# A minibinder against an SMI1 / KNR4 family protein

A phenylalanine on a strand of the SMI1 / KNR4 family protein from Capnocytophaga offers its aromatic ring as a surface for hydrophobic packing. Nearby lie backbone groups open to hydrogen bonding and a loop rich in acidic side chains. The binder modelled against this site is a helical minibinder of 68 residues.

Target sequence: MIQSIIEKYKDRIAVGTKDFINITWIEQTEKKLGFPLPDSYKEMLLNYEFITVCGVDFKTIVPPEYQEDADIDIYYTYLVNLQNNLFQKDELAFLEMDEETYFFKIEEAGQANEYRVYIRDYMMNEEHLYANNFQEFLEHFFSIILGDDSKKYDKKSN

Starting binder sequence: SKIKEKLRDIFDRIHMPNADPEELEQLREYLDDPDVPDEVAVEALLDIVKYGGIKYAEMVIKRVVKDN

Predicted complex (target, then binder):
Amino acid sequence: MIQSIIEKYKDRIAVGTKDFINITWIEQTEKKLGFPLPDSYKEMLLNYEFITVCGVDFKTIVPPEYQEDADIDIYYTYLVNLQNNLFQKDELAFLEMDEETYFFKIEEAGQANEYRVYIRDYMMNEEHLYANNFQEFLEHFFSIILGDDSKKYDKKSN
Amino acid sequence: SKIKEKLRDIFDRIHMPNADPEELEQLREYLDDPDVPDEVAVEALLDIVKYGGIKYAEMVIKRVVKDN
Repeated sequence: MIQSIIEKYKDRIAVGTKDFINITWIEQTEKKLGFPLPDSYKEMLLNYEFITVCGVDFKTIVPPEYQEDADIDIYYTYLVNLQNNLFQKDELAFLEMDEETYFFKIEEAGQANEYRVYIRDYMMNEEHLYANNFQEFLEHFFSIILGDDSKKYDKKSN
Repeated sequence: SKIKEKLRDIFDRIHMPNADPEELEQLREYLDDPDVPDEVAVEALLDIVKYGGIKYAEMVIKRVVKDN
């Protein structure tokens, strides 16, 4: 469950905990994309206005009344990445960090709309499978960046 | 004021564990003090969310200012 993973690390991440991403906004986004969003990613959207990790927002759905360039909006990100020839039509970026981007590899939907998660590593100039779905991505990513594995990399922790 | 009321609503619903506690307390004081101009409270909250990289919150705060 996405919420239990996020709540486990809540002391290390910034979240918005208010009401209601509008389900209509999710449906409109899927219509514009031409494919469904992962059910686990939608669970995150429905329970958190935003999630910020290490100073970077997970892509989300920006309310339609906001006119500013919404570079945190997942559909806008998809269009810009396609326009700039950075990603393919079957690649949906959901977390863009300075040294790496995590993206869904869109497959023909048939099994709970869950997609494999890939990493594009700009330092190593490579891409590879990172997780089999978004829930597994969160477990691995948070464990490494925020959890017990981060203690290995934090030389000054008490 | 209406702006401070909206800023307080934003502040109360954002969980920011990495924010500087002294900056959070200063913001809380600005929001509660009617003699502090709205602009000072806006900039204090913006500085906190920008430092945290919380672009969604930054967007919401800027919209509150623009609409009021």

All structures and outcomes here come from computational prediction, and none has been confirmed by experiment. Each step makes one or more changes to the parent sequence, meaning the best design so far.

## The fourth helix and its approach

The first step puts isoleucine in place of the binder's Tyr56 and is predicted to weaken binding. From the fourth helix, the tyrosine lies against the target's Glu49, Phe50, Thr60 and Ile72, while its backbone hydrogen bonds to Asp57. A smaller, branched side chain probably cannot cover that surface, though the variant has no reliable pose to confirm this.

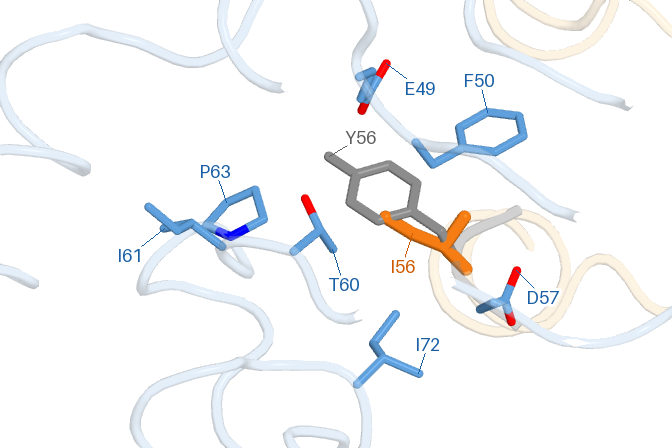
Isoleucine (orange) in place of the binder's Tyr56 (gray), with target residues in blue, including Glu49, Phe50, Thr60 and Ile72. These views use one predicted model apiece and draw its polar contacts as dashes; the description keeps to bonds found in a majority of the models.

Next door, asparagine in place of Lys55 leaves predicted binding about the same. The lysine forms a salt bridge with the target's Asp71 and rests on Ile72, whereas asparagine keeps only the backbone hydrogen bond to Asp57. The side-chain contacts therefore seem to contribute little. The parent sequence stays as it is.

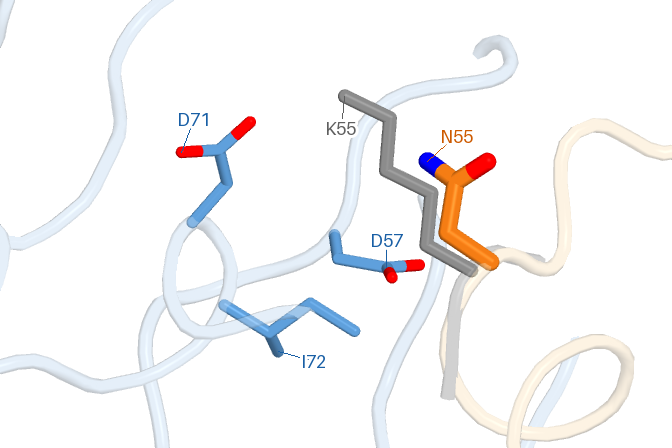
Asparagine in place of Lys55, beside the target's Asp57, Asp71 and Ile72.

Valine in place of Ile54, together with alanine in place of Val60, is predicted to weaken binding. Ile54, in the loop before the fourth helix, sits against the target's Ala14, Phe50 and Thr52, and Val60 meets the target's Tyr66. Both changes trim hydrophobic surface, and either could be responsible.

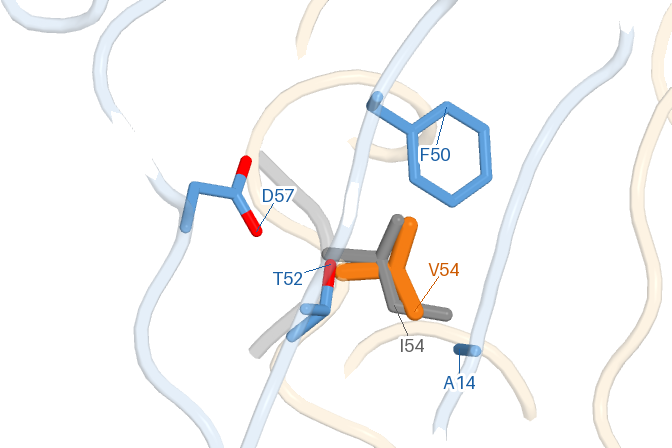
Valine in place of Ile54, near the target's Ala14, Phe50 and Thr52.

## The binder's loops and neighboring helices

With tryptophan in place of His15 and serine in place of Gly52, binding is predicted to weaken. The loop residue His15 touches the target's Lys10 and Val15 and hydrogen bonds to the backbone of each. Gly52, in the third helix, only grazes the target's Thr52 and Gly55. Tryptophan may be too bulky for the histidine's niche, but its effect cannot be separated from the serine's.

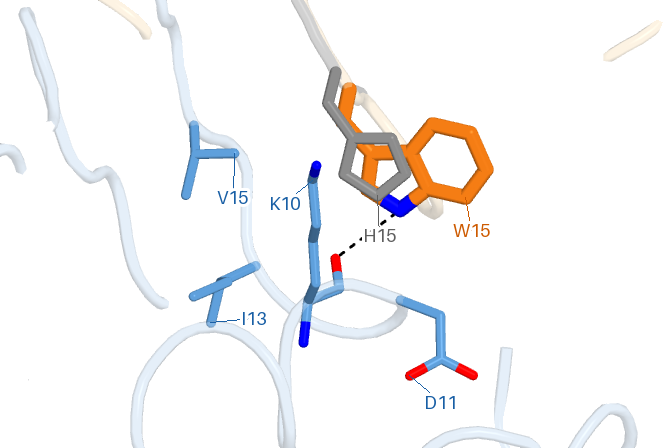
Tryptophan in place of His15, with the target's Lys10, Asp11, Ile13 and Val15.

Leucine in place of Gly53 and histidine in place of Ile54 are together predicted to weaken binding sharply. The glycine hardly reaches the target, but it may let the loop turn so that Ile54 meets the target's Phe50. Restricting that turn while making its neighbor more polar could spoil the fit in both ways.

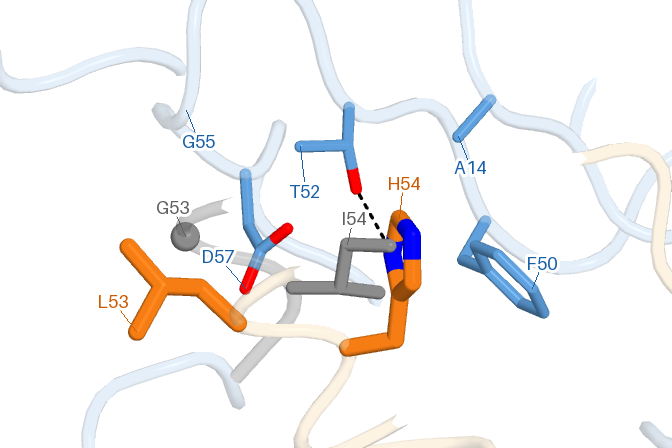
Leucine in place of Gly53 and histidine in place of Ile54, near the target's Ala14, Phe50 and Thr52.

Putting tryptophan in place of both Tyr56 and Arg63 is predicted to weaken binding. Arg63 lies along the target's Glu65 and Tyr66 and hydrogen bonds to the Glu65 backbone. Losing this arrangement, or crowding the tyrosine's site with a larger ring, might explain the result. The variant cannot be placed with confidence.

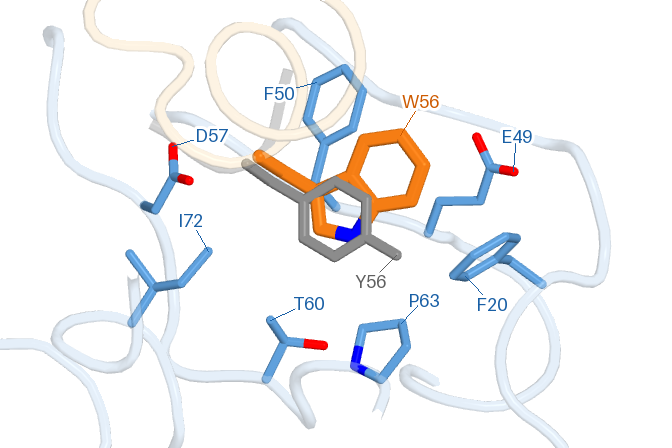
Tryptophan in place of Tyr56, among target residues including Glu49, Phe50, Thr60 and Ile72.

On its own, threonine in place of Gly52 is predicted to weaken binding. The glycine's faint contacts do not explain why. One possibility is that threonine, which branches close to the backbone, sits poorly at the end of the third helix.

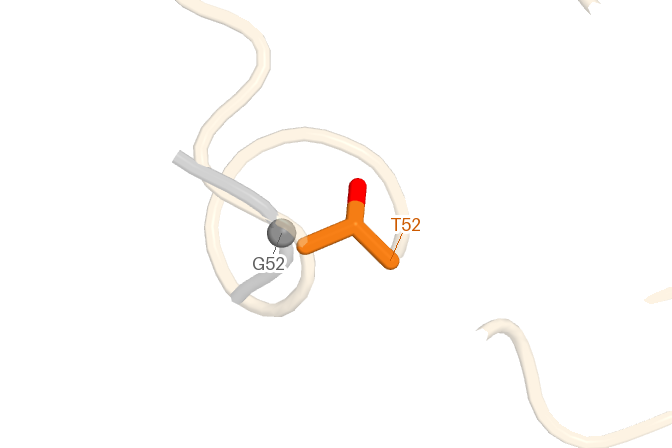
Threonine in place of Gly52, with no target residue close enough to be drawn.

The next step pairs leucine in place of Ile14 with aspartate in place of Met59, and it is predicted to weaken binding. Ile14 reaches from its loop to the target's Phe50, while Met59 covers the target's Val62 and Tyr66. Aspartate brings negative charge to a nonpolar patch in an acidic loop, a plausible penalty, although the leucine's different shape may also matter.

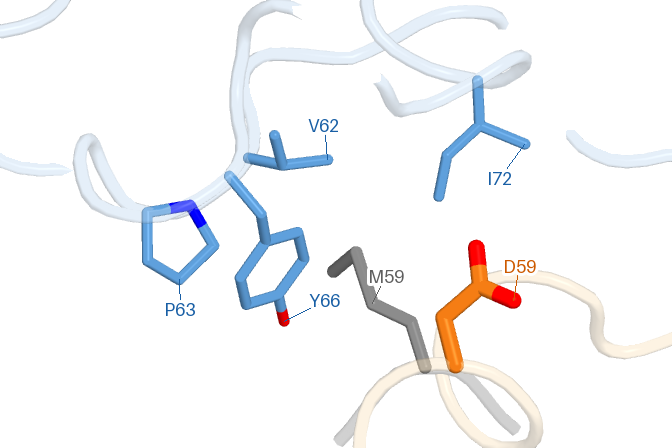
Aspartate in place of Met59, near the target's Val62, Pro63, Tyr66 and Ile72.

Alanine in place of Pro17 is predicted to weaken binding. The proline ring nestles against the target's Asp11, Arg12 and Ile13. Alanine offers less surface and more backbone freedom, so the binder's loop may lose both packing and stiffness.

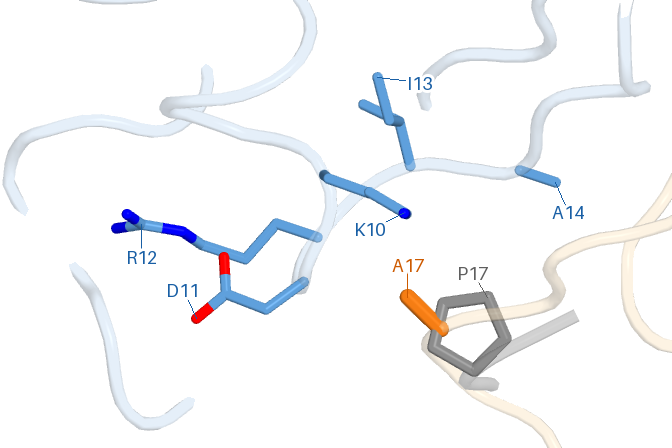
Alanine in place of Pro17, alongside the target's Lys10 through Ala14.

When isoleucine stands in place of both Pro17 and Tyr56, binding is predicted to weaken greatly. These positions serve separate target patches, around Arg12 and Phe50. The loss exceeds that from the Tyr56 change alone, which suggests that hydrophobic bulk is no substitute for the proline ring.

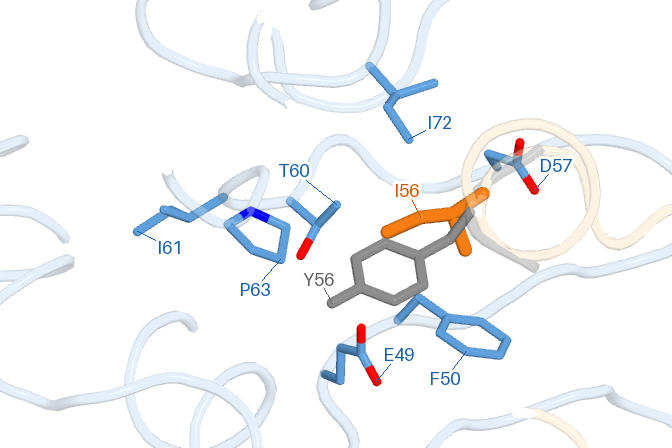
Isoleucine in place of Tyr56, with target residues including Phe50, Asp57, Thr60 and Ile72.

Valine in place of Arg13, combined with alanine in place of Arg63, is predicted to weaken binding. At the end of the first helix, Arg13 hydrogen bonds through its backbone to the target's Thr17, leans on Lys18 and Glu49, and forms a salt bridge with the latter. Valine cannot make that bridge, and alanine is probably too short for Arg63's contacts, but neither change is isolated here.

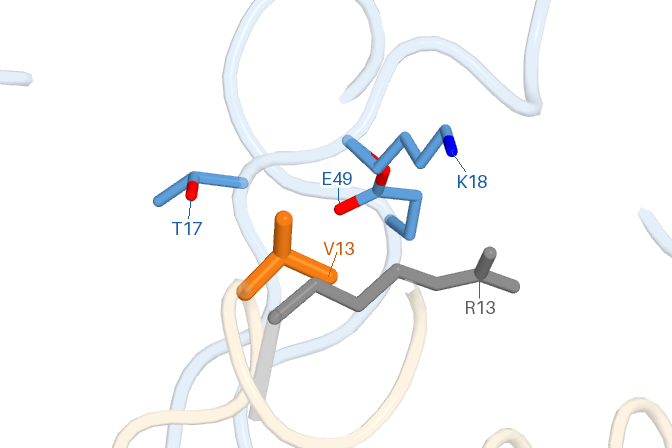
Valine in place of Arg13, beside the target's Thr17, Lys18 and Glu49.

A single change, leucine in place of Arg13, is also predicted to weaken binding. With no dependable pose for the variant, the cause is uncertain. A hydrophobic side chain may be a poor neighbor for the target's charged Lys18 and Glu49.

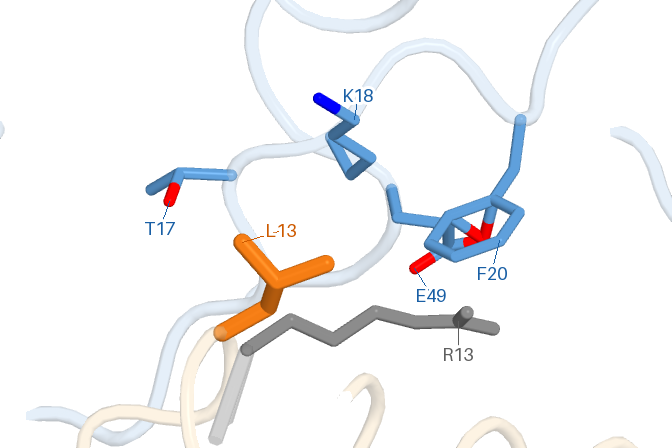
Leucine in place of Arg13, with the target's Thr17, Lys18, Phe20 and Glu49.

Tyrosine in place of Gly53 is predicted to weaken binding. Because the glycine only brushes the target's Thr52, Gly55 and Asp57, crowding or loop strain seems likelier than lost contact. The starting design is still the parent sequence.

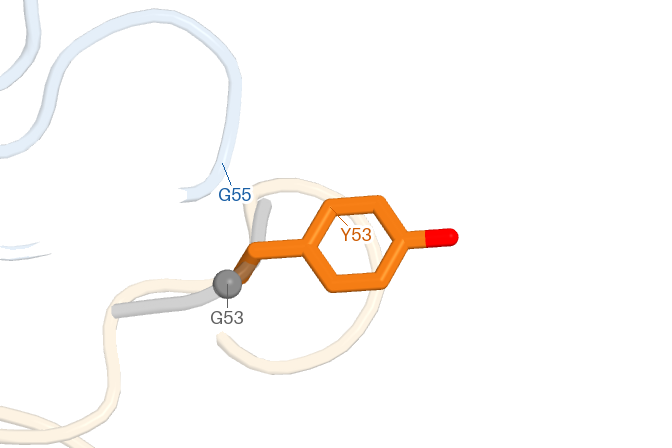
Tyrosine in place of the binder's Gly53, near the target's Gly55.

## Helix positions around the aromatic patch

Methionine in place of Val60 is predicted to strengthen binding. The valine rests on the target's Tyr66, whereas the longer methionine only skims Glu49 and Phe50, so local contacts do not account for the gain. Elsewhere, the binder's Arg13 gains packing and a salt bridge with the target's Asp19, perhaps reflecting a small shift of the binder. Met60 joins the parent sequence.

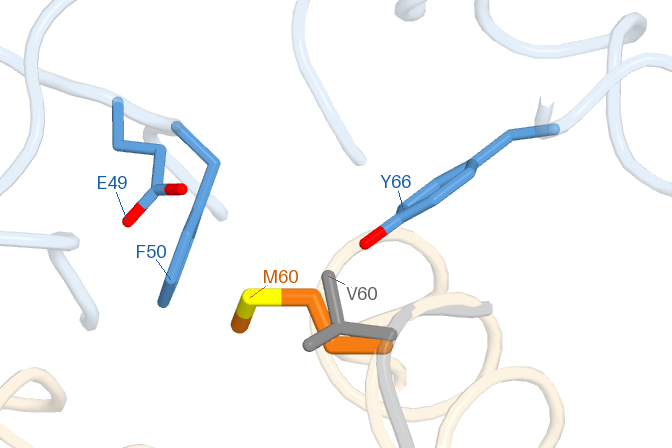
Methionine in place of Val60, with the target's Glu49, Phe50 and Tyr66.

With glycine in place of Arg13, binding is predicted to strengthen. The arginine's packing and its salt bridges to the target's Asp19 and Glu49 disappear, as does a bridge from the binder's Lys66 to the target's Glu68. Glycine keeps the backbone-to-backbone bond with the target's Thr17 and regains further hydrogen bonding to that residue. Since leucine fared poorly in the earlier parent sequence, the benefit may come from glycine's small size or flexibility letting the backbone settle. Gly13 is carried forward.

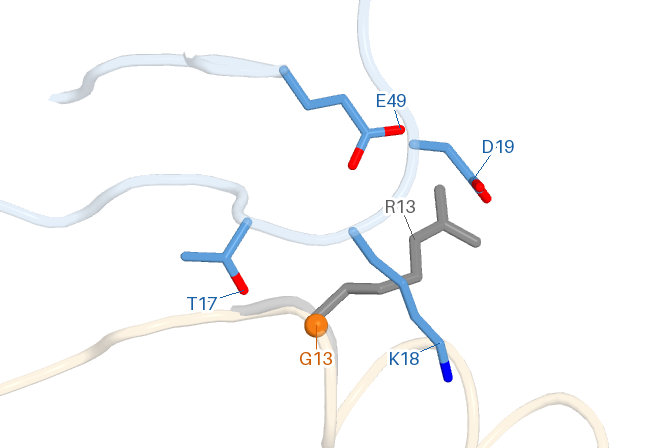
Glycine in place of Arg13, beside the target's Thr17, Lys18, Asp19 and Glu49.

Leucine in place of Gly52 and glycine in place of Lys55 are jointly predicted to strengthen binding. Leucine, like the glycine before it, scarcely meets the target. Position 55 gives up the target's Asp71 and Ile72 but retains its backbone bond to Asp57, and the binder's Lys66 recovers its bridge to the target's Glu68. Leucine may suit the helix better than threonine does, yet neither change can be credited alone. Both enter the parent sequence.

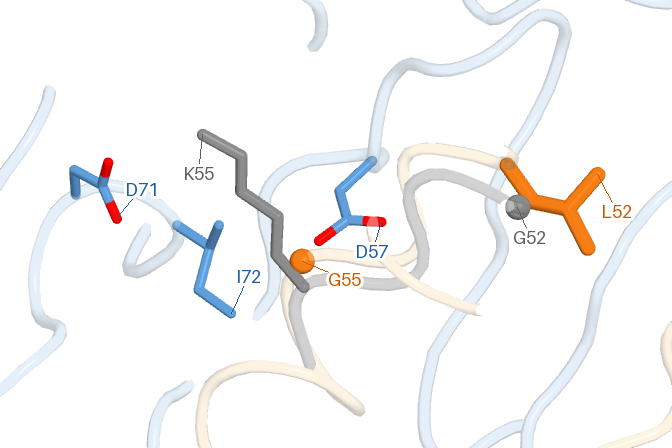
Leucine in place of Gly52 and glycine in place of Lys55, with the target's Asp57, Asp71 and Ile72.

Arginine in place of both Gly13 and Lys66 is predicted to weaken binding. Arg13 restores the bridge to the target's Glu49 and touches Phe20, but retains only the backbone-to-backbone bond with Thr17. In the fourth helix, Arg66 finds no lasting partner where lysine paired with the target's Glu68. Either loss could contribute, and neither change is kept.

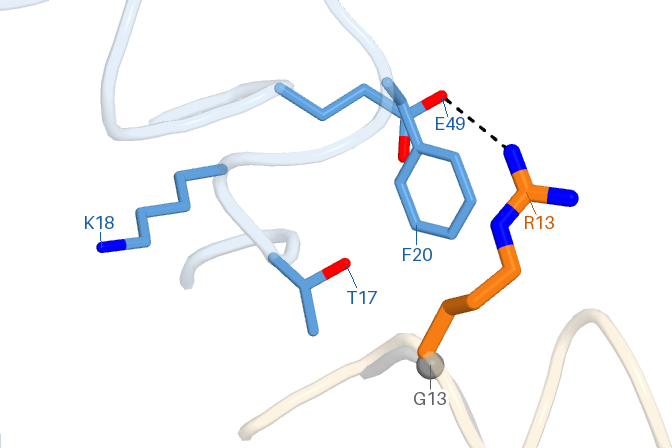
Arginine in place of Gly13, near the target's Thr17, Lys18, Phe20 and Glu49.

## The whole interface

The best design carries Gly13, Leu52, Gly55 and Met60. Together these changes are predicted to strengthen binding greatly over the start, and the interface is modelled with confidence.

Final binder sequence: SKIKEKLRDIFDGIHMPNADPEELEQLREYLDDPDVPDEVAVEALLDIVKYLGIGYAEMMIKRVVKDN

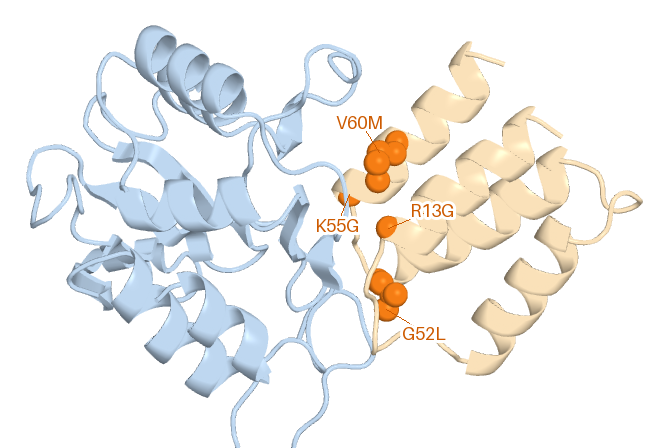
The final complex, with the target pale blue, the binder pale orange and side chains that differ from the start as orange spheres.

The predictions favor a binder that surrounds the target's Phe50 with hydrophobic Ile14 and Ile54 and aromatic Tyr56. Farther along the fourth helix, the long side chains of Met59, Met60 and Arg63 all lie against the target's Tyr66 in the final model, and Lys66 supplies a positive partner for the target's Glu68.

They also favor backbone hydrogen bonds, from the binder's Gly13 to the target's Thr17, from His15 to the target's Val15, and from Gly55 and Tyr56 to the target's Asp57. Proline is preferred at binder position 17 and glycine at 53, while the salt bridges from positions 13 and 55 appear dispensable.

The clearest choices to avoid are leucine at binder position 13, alanine at 17, threonine at 52, tyrosine at 53 and isoleucine at 56. Paired changes also caution, less directly, against a bulkier ring at 15, a smaller or polar residue at 54, negative charge at 59 and giving up the arginine at 63.